# Nanobody substitutions at a helical surface of 2-hydroxychromene-2-carboxylate isomerase

The target is 2-hydroxychromene-2-carboxylate isomerase from Alphaproteobacteria. The site is a largely helical surface that mixes acidic side chains with aromatic and aliphatic ones, and the binder is a 119-residue nanobody (VHH).

Target sequence: MRKTIDYFFSPASGFTYLGHQALMSLAAEAGAMVRFHPMDIRKVYAEMGTTHPLEQCEARQSYRIEDQRRWARLRGLRMPPNPAHHPVDVRLPCRVILATGRLGLDQDAVTLACLRGVWAEGRNISDPGDLGEALRQIDLPAYDILHEAESEDVRDEADAVTQSAIEAEIFGSPTYVVDGERFWGQDRIEFMREKLLKAAA

Starting nanobody: EVQLVESGGGLVQPGGSLTLSCAASGFSVSTASVAWYRQAPGKKRELVAGILRTGNIFYMDSVKGRFTISRDNAKNSVYLQMNSLRAEDTAVYYCATYTRRGRTSNAVWGQGTLVTVSS

Computed backbone of the complex, before any changes:
């Protein structure tokens, strides 16, 4: 039986960026399907009572930067400090990722383009022109995707995805769920790997 | 039925300006997305700029800061003001919209208007 990884994430999350390709590589190795759940992380934080990372004490904020730096080095990812557009309203990129799926296009590529846009390219992913250019650079039909992202169906789906994250007790990004078991943080991928590969054996 | 007619193309010198017009019939530009594309000889048609049905405007990097898109609901038209034109802007320019009912993949195109930027 093919497993599904339910991937709950904010398209602007630094640790989501750091783990995205590792997650997709694991899914391919395990023959697992990834279901994309881009969520409005600020609504999730508010409902679940989670303190926004930028509202935490200085020691925790500086540790987060230190930790992101060592993970970026380990994974060979470009992640310069002080991204030009972060934090940012993620509602547009969430709808763009969902619209991509509705059009039968590559949600992995679009999710990575959003994450890389924020953390490596200095993009404002809440701006439809900047996001459209990111889509064009990966050879996707930017106007078709942006147009679909404005539909009521996609707006309703985006709201439903955020509500489902709250109901599943998701409290941060990224969170991976396999067989009802939550793995919060890209540093938990190895535990998920053990679960998926032992089940496949 | 849904139709788009582009006009305003012509020959212009580098650094010059030109305004393209996209006249719509069979639908209202106030409730539709309209985009401009261009196709240079031997190249694929590429997105230039657009206005979404919510009124949100976007520009591709190649034209950002030089081109301005606008909409006139009374004339049922969309305009592309092109400033600081370069030889690389030489192309046939098309406007496009999606039909309102059915699948989002059904685009309607105009016949295009030629813009030549040359000394």
């Amino acid at each position: 039986m093919r497993k599904t990884i339910d991937y709950f994430f904010s398209p602007a999350s630094g640790f989501t960026y750091l783990g995205h390709q590792a997650l997709m590589s694991l899914a391919a190795e395990a023959g697992a399907m990834v279901r994309f759940h881009p969520m409005d992380i600020r609504k999730v934080y508010a409902e679940m009572g989670t303190t926004h990372p930028l509202e935490q004490c200085e020691a925790r904020q500086s540790y987060r930067i230190e930790d992101q730096r060592r993970w970026a080095r380990l994974r060979g990812l470009r992640m310069p400090p002080n991204p030009a557009h972060h934090p940012v309203d993620v509602r547009l990129p969430c709808r763009v990722i969902l619209a991509t799926g509705r059009l039968g296009l590559d949600q992995d590529a679009v999710t990575l383009a959003c994450l890389r846009g924020v953390w490596a390219e200095g993009r404002n992913i809440s701006d439809p022109g900047d996001l459209g250019e990111a889509l064009r650079q990966i050879d996707l039909p930017a106007y078709d995707i942006l147009h679909e992202a404005e539909s009521e169906d996609v707006r309703d789906e985006a709201d439903a995805v955020t509500q489902s994250a709250i109901e599943a007790e998701i409290f941060g990004s990224p969170t991976y769920v396999v067989d009802g078991e939550r793995f919060w943080g890209q540093d938990r991928i190895e535990f998920m790997r053990e679960k998926l590969l032992k089940a496949a054996a | 039925e849904v139709q788009l007619v582009e006009s305003g193309g012509g020959l212009v010198q580098p650094g010059g300006s030109l305004t393209l017009s996209c006249a719509a019939s069979g639908f209202s530009v106030s409730t539709a997305s309209v985009a401009w594309y261009r196709q240079a000889p031997g190249k694929k048609r590429e997105l230039v700029a657009g206005i979404l049905r919510t009124g949100n405007i976007f520009y591709m990097d190649s034209v950002k800061g030089r081109f301005t898109i606008s909409r006139d609901n009374a004339k049922n038209s969309v305009y592309l003001q092109m400033n600081s034109l370069r030889a690389e802007d030489t192309a046939v320019y098309y406007c496009a919209t999606y039909t309102r009912r059915g699948r989002t993949s059904n685009a309607v195109w105009g016949q295009g208007t030629l813009v030549t930027v040359s000394s």

Numbering runs sequentially along each chain and follows no antibody scheme. All structures here are modelled, so every effect on binding is a prediction rather than a measurement.

In the starting complex, all three complementarity-determining regions (CDRs) and several framework residues meet the target, including its Pro128, Tyr143, Asp144, Leu146, His147 and Glu150. Each variant is built from the current lead, the best design so far, and compared with it. Substitutions are always in the nanobody.

## 1. Ser33His + Ala35Ile + Ile57Val

In CDR1, Ser33 and Ala35 both rest against target Tyr143. Ser33 also makes a backbone hydrogen bond with that tyrosine and a hydrogen bond to target His147. Ile57 in CDR2 only grazes target Pro128.

The variant ranks lower, and the starting design remains the current lead. The complex cannot be modelled reliably, so the new contacts are unknown. Two larger side chains may crowd Tyr143, although the substitutions cannot be judged separately.

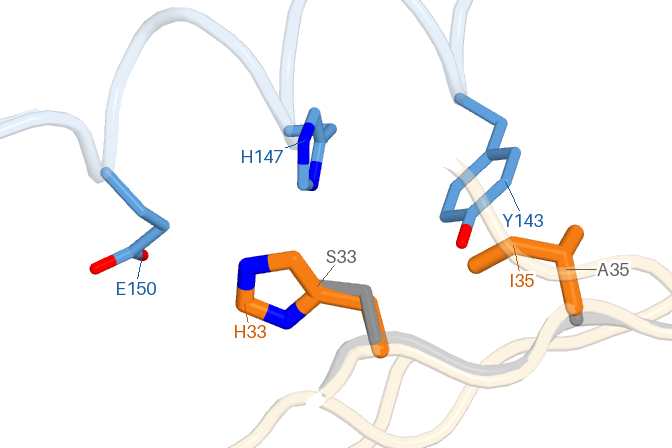
Ser33His and Ala35Ile laid onto the earlier pose near target Tyr143, His147 and Glu150, with old side chains gray, new ones orange and target residues blue. Dashes in these pictures mark polar contacts in a single prediction; the text counts only contacts that most of the models share.

## 2. Asn56Ser + Tyr98His

Asn56 in CDR2 makes marginal contact with target Glu150. Tyr98 in CDR3 lies against target Tyr143, Asp144 and His147.

This pair ranks far higher and becomes the current lead. His98 stays against Tyr143 and His147 and hydrogen-bonds to Asp144, while Ser56 brushes target Pro128 and Glu150. Nanobody Arg53 also gains a hydrogen bond to His147. A compact polar side chain may fit beside Asp144 better than tyrosine does, but the gain belongs to the pair.

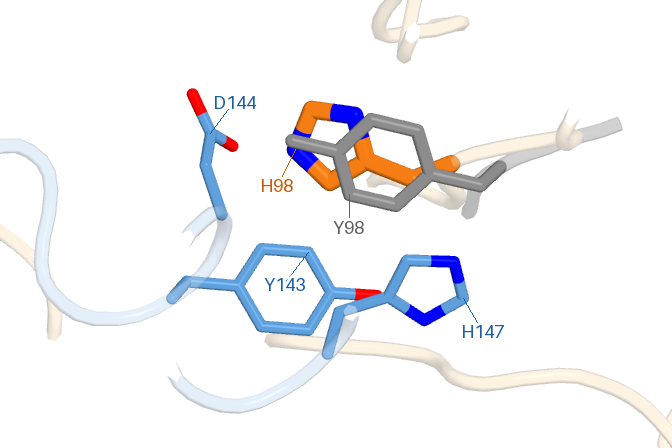
Tyr98His with target Tyr143, Asp144 and His147.

## 3. Thr54Lys

Thr54 in CDR2 sits against target Glu150 and hydrogen-bonds to it.

Lysine is predicted to diminish binding and is not kept. It touches Glu150, with a backbone hydrogen bond, and forms a salt bridge with target Glu152, but it also approaches target Arg155. Repulsion from that arginine and loss of the hydroxyl plausibly outweigh the new ion pair.

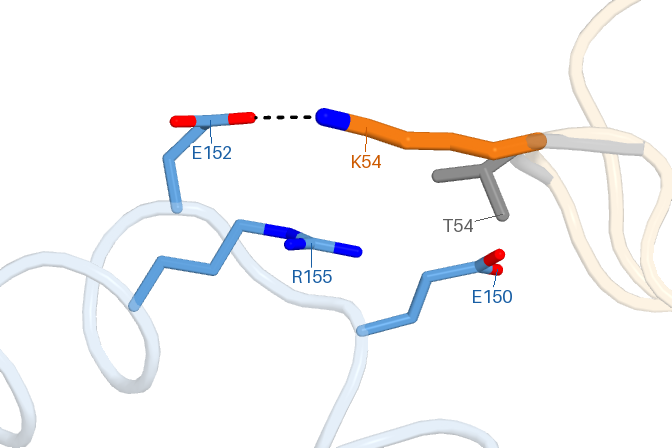
Thr54Lys with target Glu150, Glu152 and Arg155.

## 4. Ser56Asp

Ser56 lies at the edge of the CDR2 contact, just within reach of target Pro128 and Glu150.

The variant ranks worse, leaving the current lead in place. Asp56 puts a carboxylate near that of Glu150, so repulsion is the likely cost. Because charges act at a distance, even a peripheral position can matter.

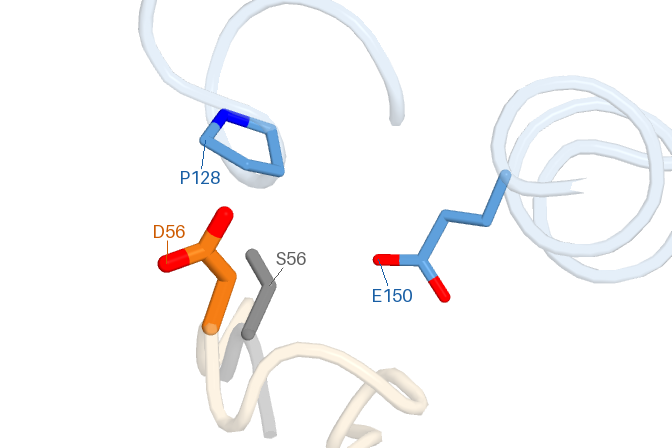
Ser56Asp with target Pro128 and Glu150.

## 5. Phe58Tyr + Arg103Phe + Ser105Ala

Phe58 in CDR2 covers target Pro128, Tyr143 and Leu146. In CDR3, Arg103 sits near the like charge of target Arg102, and Ser105 skims target His147.

The combination underperforms by a wide margin in silico and is dropped. No dependable binding geometry emerges. An added hydroxyl might be hard to accommodate on the nonpolar patch under position 58, but either CDR3 substitution could also contribute.

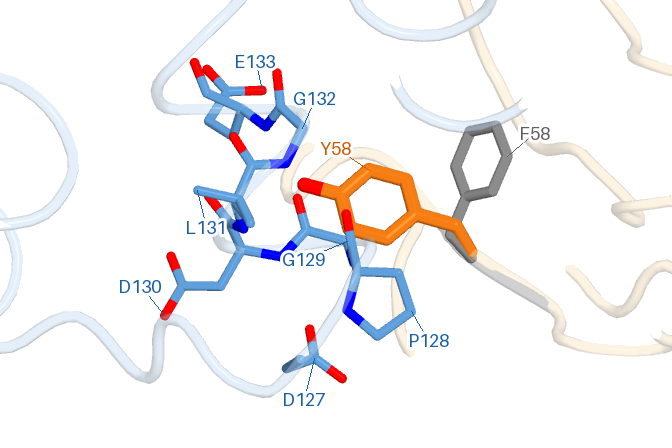
Phe58Tyr laid onto the earlier pose, with target residues Asp127 through Glu133.

## 6. Thr54Ser + Phe58Leu + Asn106Thr

Thr54 hydrogen-bonds to target Glu150, and Phe58 spans target Pro128, Tyr143 and Leu146. Asn106 in CDR3 has no persistent partner on the target.

This variant ranks far lower and is set aside. Its placement on the target is uncertain. Losing the broad aromatic face at position 58 is a plausible cause, though three simultaneous substitutions cannot establish that.

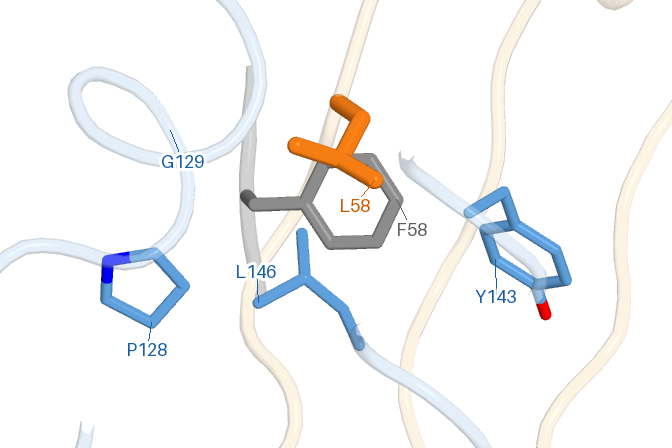
Phe58Leu with target Pro128, Gly129, Tyr143 and Leu146.

## 7. Ser56Leu + His98Asn

Ser56 lightly contacts target Pro128 and Glu150. His98 lies against target Tyr143 and His147 and hydrogen-bonds to Asp144.

The ranking is essentially unchanged, so the current lead stays. Leu56 settles against Pro128. Asn98 keeps the Tyr143 contact and the Asp144 bond and adds backbone hydrogen bonds with Tyr143 and His147, while nanobody Arg53 reaches target Ser151. Asparagine may be a fair substitute for histidine, unless the two substitutions offset each other.

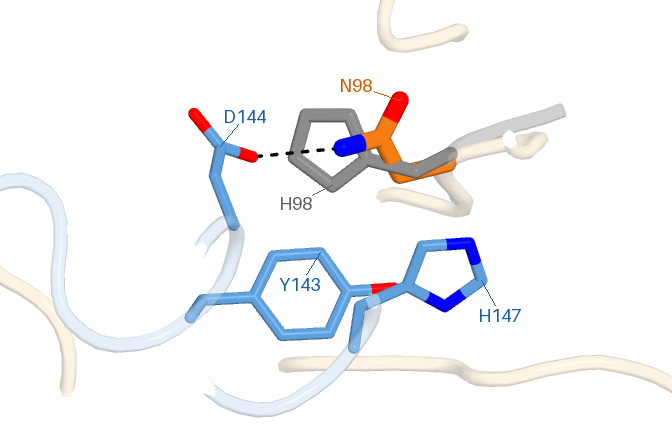
His98Asn with target Tyr143, Asp144 and His147.

## 8. Ser33Thr + Leu52Phe

Ser33 hydrogen-bonds with target Tyr143 and His147. Leu52 in CDR2 nestles among target Tyr143, Leu146 and Glu150.

Together these substitutions are predicted to diminish binding sharply, and neither is retained. The modelled arrangement is too uncertain to supply contacts. Both add bulk where the proteins already meet closely, which suggests crowding at one or both positions.

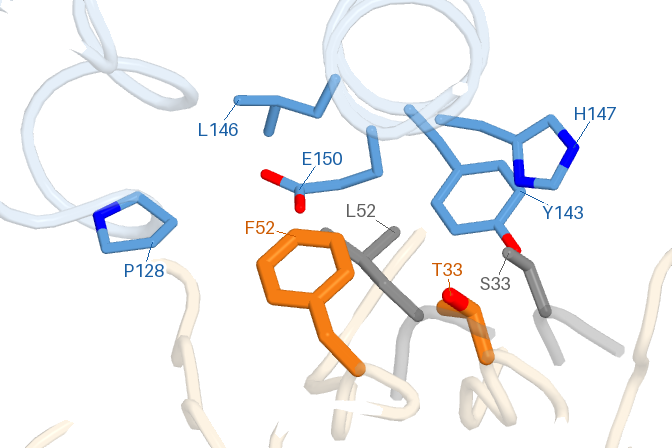
Leu52Phe and Ser33Thr with target Pro128, Tyr143, Leu146, His147 and Glu150.

## 9. Arg103Asp

This substitution reverses the charge of nanobody Arg103, which lies near target Arg102.

The variant ranks about level with the current lead and does not replace it. Asp103 makes no lasting target contact, while nanobody Arg101 gains a salt bridge with target Asp153. Both changes in charge pairing look favorable, yet they bring no clear benefit, perhaps because water screens these charges.

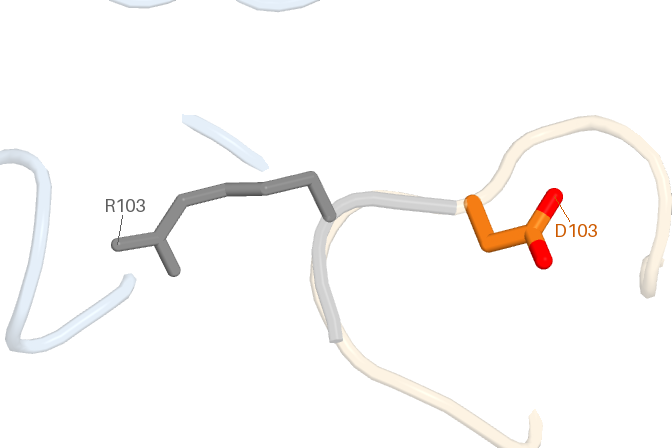
Arg103Asp, with the old binder laid onto the new pose and no target residue close enough to draw.

## 10. Arg53Pro

In the current lead, Arg53 of CDR2 hydrogen-bonds to target His147.

The proline variant outperforms it in silico and takes over as the current lead. Pro53 gives up that bond and rests against target Glu150. Proline restricts the backbone, so it may hold CDR2 in a shape suited to this surface; the contacts alone do not explain the gain.

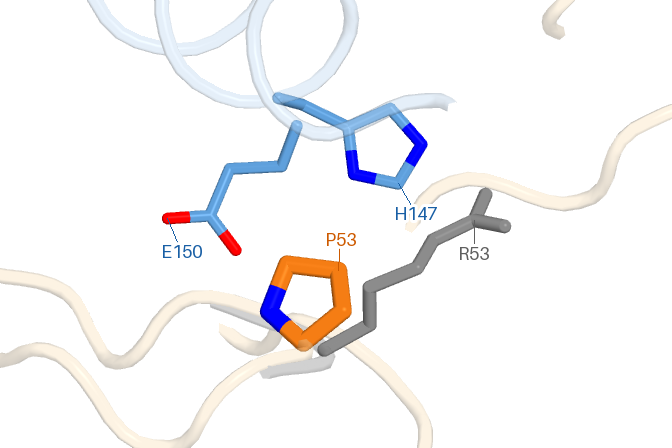
Arg53Pro with target His147 and Glu150.

## 11. Thr54Ala + Phe58Met

Thr54 now meets target Glu150 through packing and both side-chain and backbone hydrogen bonds. Phe58 still covers target Pro128, Tyr143 and Leu146.

The pair ranks far worse and is discarded. Ala54 retains only the backbone bond, whereas Met58 touches the same residues as phenylalanine. Nanobody Val34 gains a backbone hydrogen bond with Tyr143, and framework Leu47 loses contact with target Ala142. The missing hydroxyl, the exchange of a rigid ring for a flexible chain, or both could be responsible.

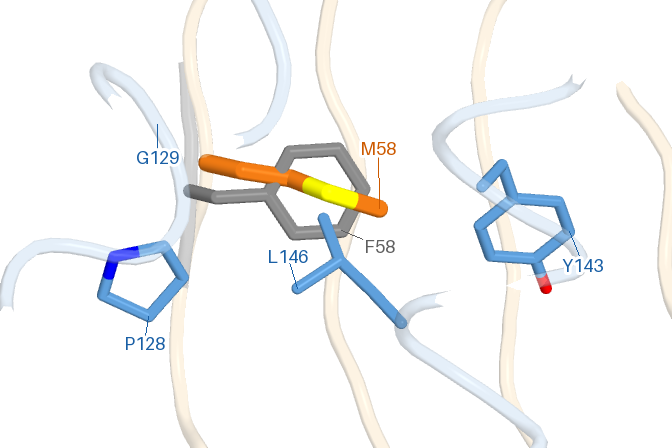
Phe58Met with target Pro128, Gly129, Tyr143 and Leu146.

## 12. Thr54Ser + Arg103Leu + Ser105Leu

Thr54 hydrogen-bonds to target Glu150, Arg103 neighbors target Arg102, and Ser105 scarcely reaches target His147.

These substitutions are predicted to boost binding, and all three enter the current lead. Ser54 preserves the hydrogen bonding to Glu150, and nanobody Leu103 has no stable target contact. Leu105 now presses against His147, as does nanobody Ser33. Better burial of that histidine and relief of repulsion may both help, but no substitution is isolated here.

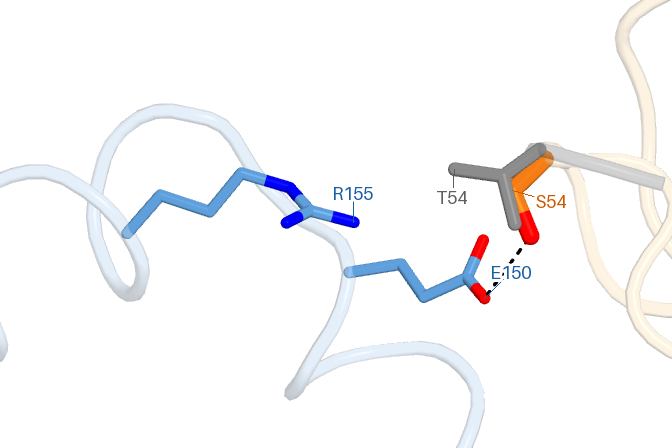
Thr54Ser with target Glu150 and Arg155.

## 13. Tyr59Glu

Tyr59 in CDR2 makes only glancing contact with target Gly129.

Predicted binding stays about the same, and tyrosine is retained. Glu59 grazes Gly129 in the same way. Tolerance of such different chemistry suggests that this side chain contributes little to the interface.

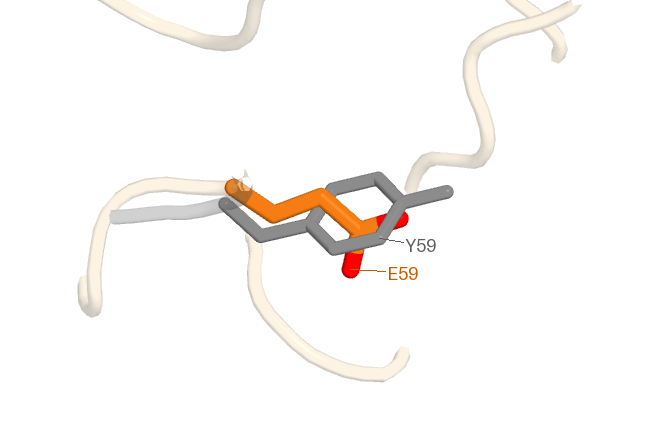
Tyr59Glu, with no target residue near enough to draw.

## 14. Ala35Trp

The methyl group of Ala35 in CDR1 sits against target Tyr143.

With tryptophan the design ranks far lower, so alanine stays. No trustworthy pose is obtained. The indole probably needs space that Tyr143 occupies, a reading consistent with variant 1, which also enlarges this side chain.

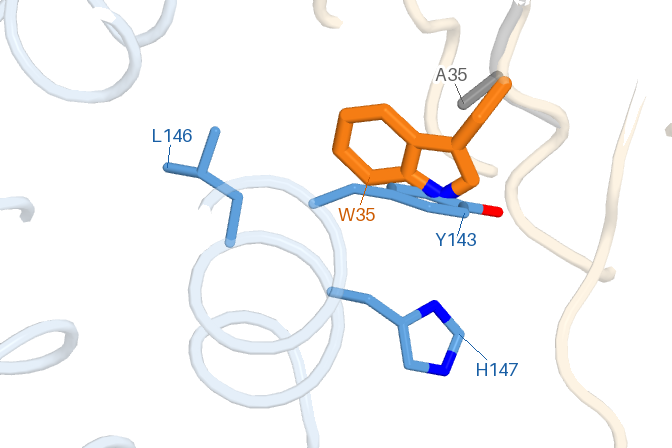
Ala35Trp laid onto the earlier pose, with target Tyr143, Leu146 and His147.

## 15. Leu52Arg

In the current lead, Leu52 lies against target Leu146 and Glu150.

Arginine underperforms heavily in silico and is rejected. The nanobody cannot be placed with confidence. Although Glu150 offers an opposite charge, a long charged side chain probably fits poorly against nonpolar Leu146.

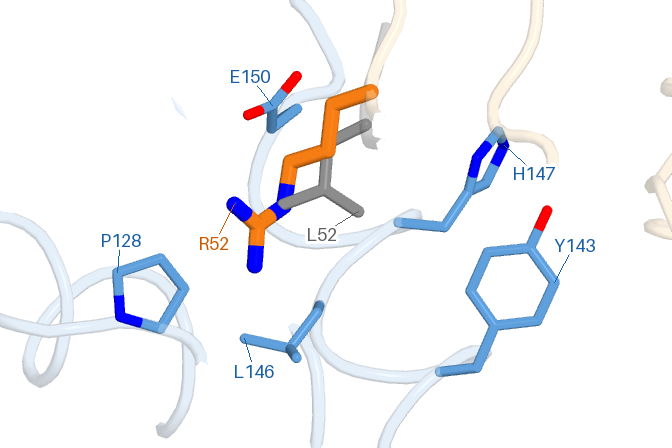
Leu52Arg laid onto the earlier pose, with target Pro128, Tyr143, Leu146, His147 and Glu150.

## 16. Ser28Thr + Val34Leu + Phe58Leu

In CDR1, Ser28 has no regular target contact and Val34 just brushes target Tyr143. Phe58 bridges target Pro128, Tyr143 and Leu146.

The variant ranks worse, and the current lead holds. Thr28 remains uninvolved, while Leu58 only skims target Pro128, Gly129 and Leu146. Nanobody Leu34 and Ile51 gain backbone hydrogen bonds with Tyr143, Leu52 reaches that tyrosine, and Pro53 reaches target His147. However, nanobody Ser33 loses its backbone bond and its packing against both rings. The new contacts apparently fail to make up for those lost.

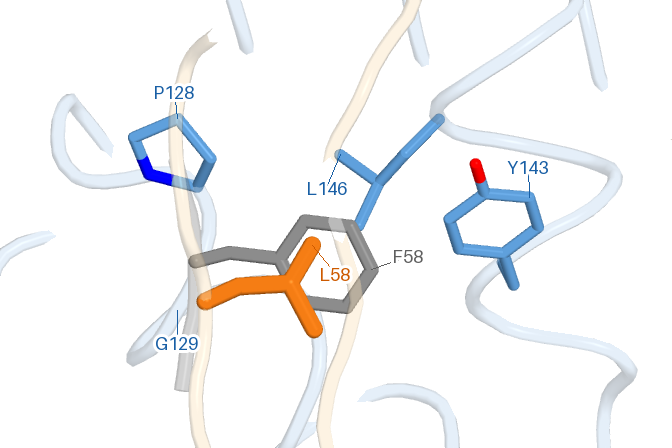
Phe58Leu with target Pro128, Gly129, Tyr143 and Leu146.

## 17. Phe58Leu

Here Phe58, the ring against target Pro128, Tyr143 and Leu146, is replaced on its own.

Leucine ranks lower and is not carried forward. It keeps only the Pro128 contact. Nanobody Leu52 gains contact with Tyr143, while Leu47 loses target Ala142. This isolates a cost at position 58, probably because leucine cannot span the patch, and may partly explain variants 6 and 16.

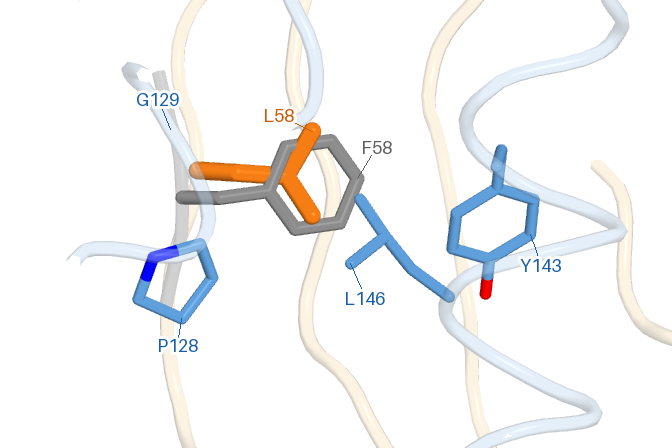
Phe58Leu beside target Pro128, Gly129, Tyr143 and Leu146.

## 18. Ser54Lys + His98Tyr + Leu105Ile

Ser54 hydrogen-bonds to target Glu150. His98 contacts target Tyr143, Asp144 and His147, with a hydrogen bond to Asp144, and Leu105 leans on His147.

A large drop in binding is predicted, so the current lead stands. Lys54 pairs with target Glu152 but lies against the like charge of target Arg155. Tyr98 still touches Tyr143 and bonds to Asp144, and Ile105 grazes target Leu103 and Asp144. Nanobody positions 33, 98 and 105 all stop packing against His147, which plausibly compounds the lysine penalty seen in variant 3.

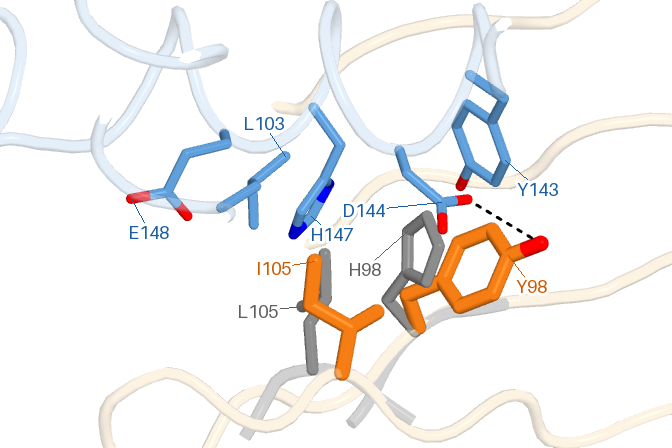
His98Tyr and Leu105Ile with target Leu103, Tyr143, Asp144, His147 and Glu148.

## The resulting design

Variant 12 is the best overall and ranks far higher than the start. It carries Arg53Pro + Thr54Ser + Asn56Ser + Tyr98His + Arg103Leu + Ser105Leu, and its interface is predicted with confidence.

Final nanobody: EVQLVESGGGLVQPGGSLTLSCAASGFSVSTASVAWYRQAPGKKRELVAGILPSGSIFYMDSVKGRFTISRDNAKNSVYLQMNSLRAEDTAVYYCATHTRRGLTLNAVWGQGTLVTVSS

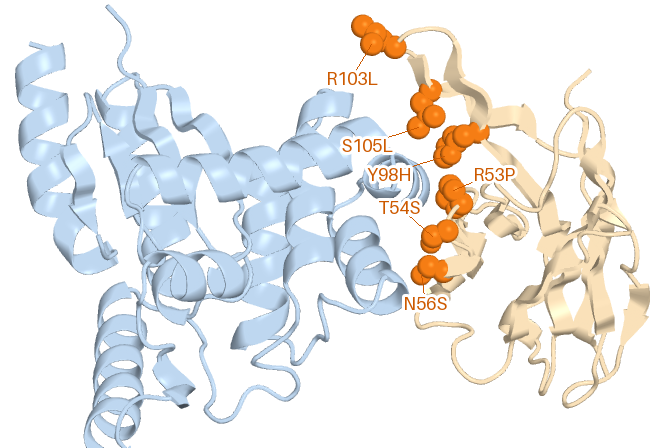
The whole final complex, with the target pale blue, the binder pale orange and side chains that differ from the start as orange spheres.

## What this target wants from a binder

The predictions favor a close fit around target Tyr143, made by small nanobody residues at 33 and 35 together with framework Tyr37 and Leu47. They favor phenylalanine at 58 across target Pro128, Tyr143 and Leu146, and leucine at 52 beside Leu146. Facing target Glu150, the preferred CDR2 has proline at 53 and a small hydroxyl-bearing residue at 54.

In CDR3, the higher-ranked designs place a compact polar residue at 98 beside target Asp144 and leucine at 105 against target His147, although both preferences come from combined substitutions. Nanobody Arg100 adds a salt bridge to target Glu148 in the final model, while positions 59 and 103 appear tolerant.

The predictions disfavor added bulk around nanobody positions 33, 35 and 52, arginine at 52, lysine at 54, a negative charge at 56, and loss of the phenyl ring at 58.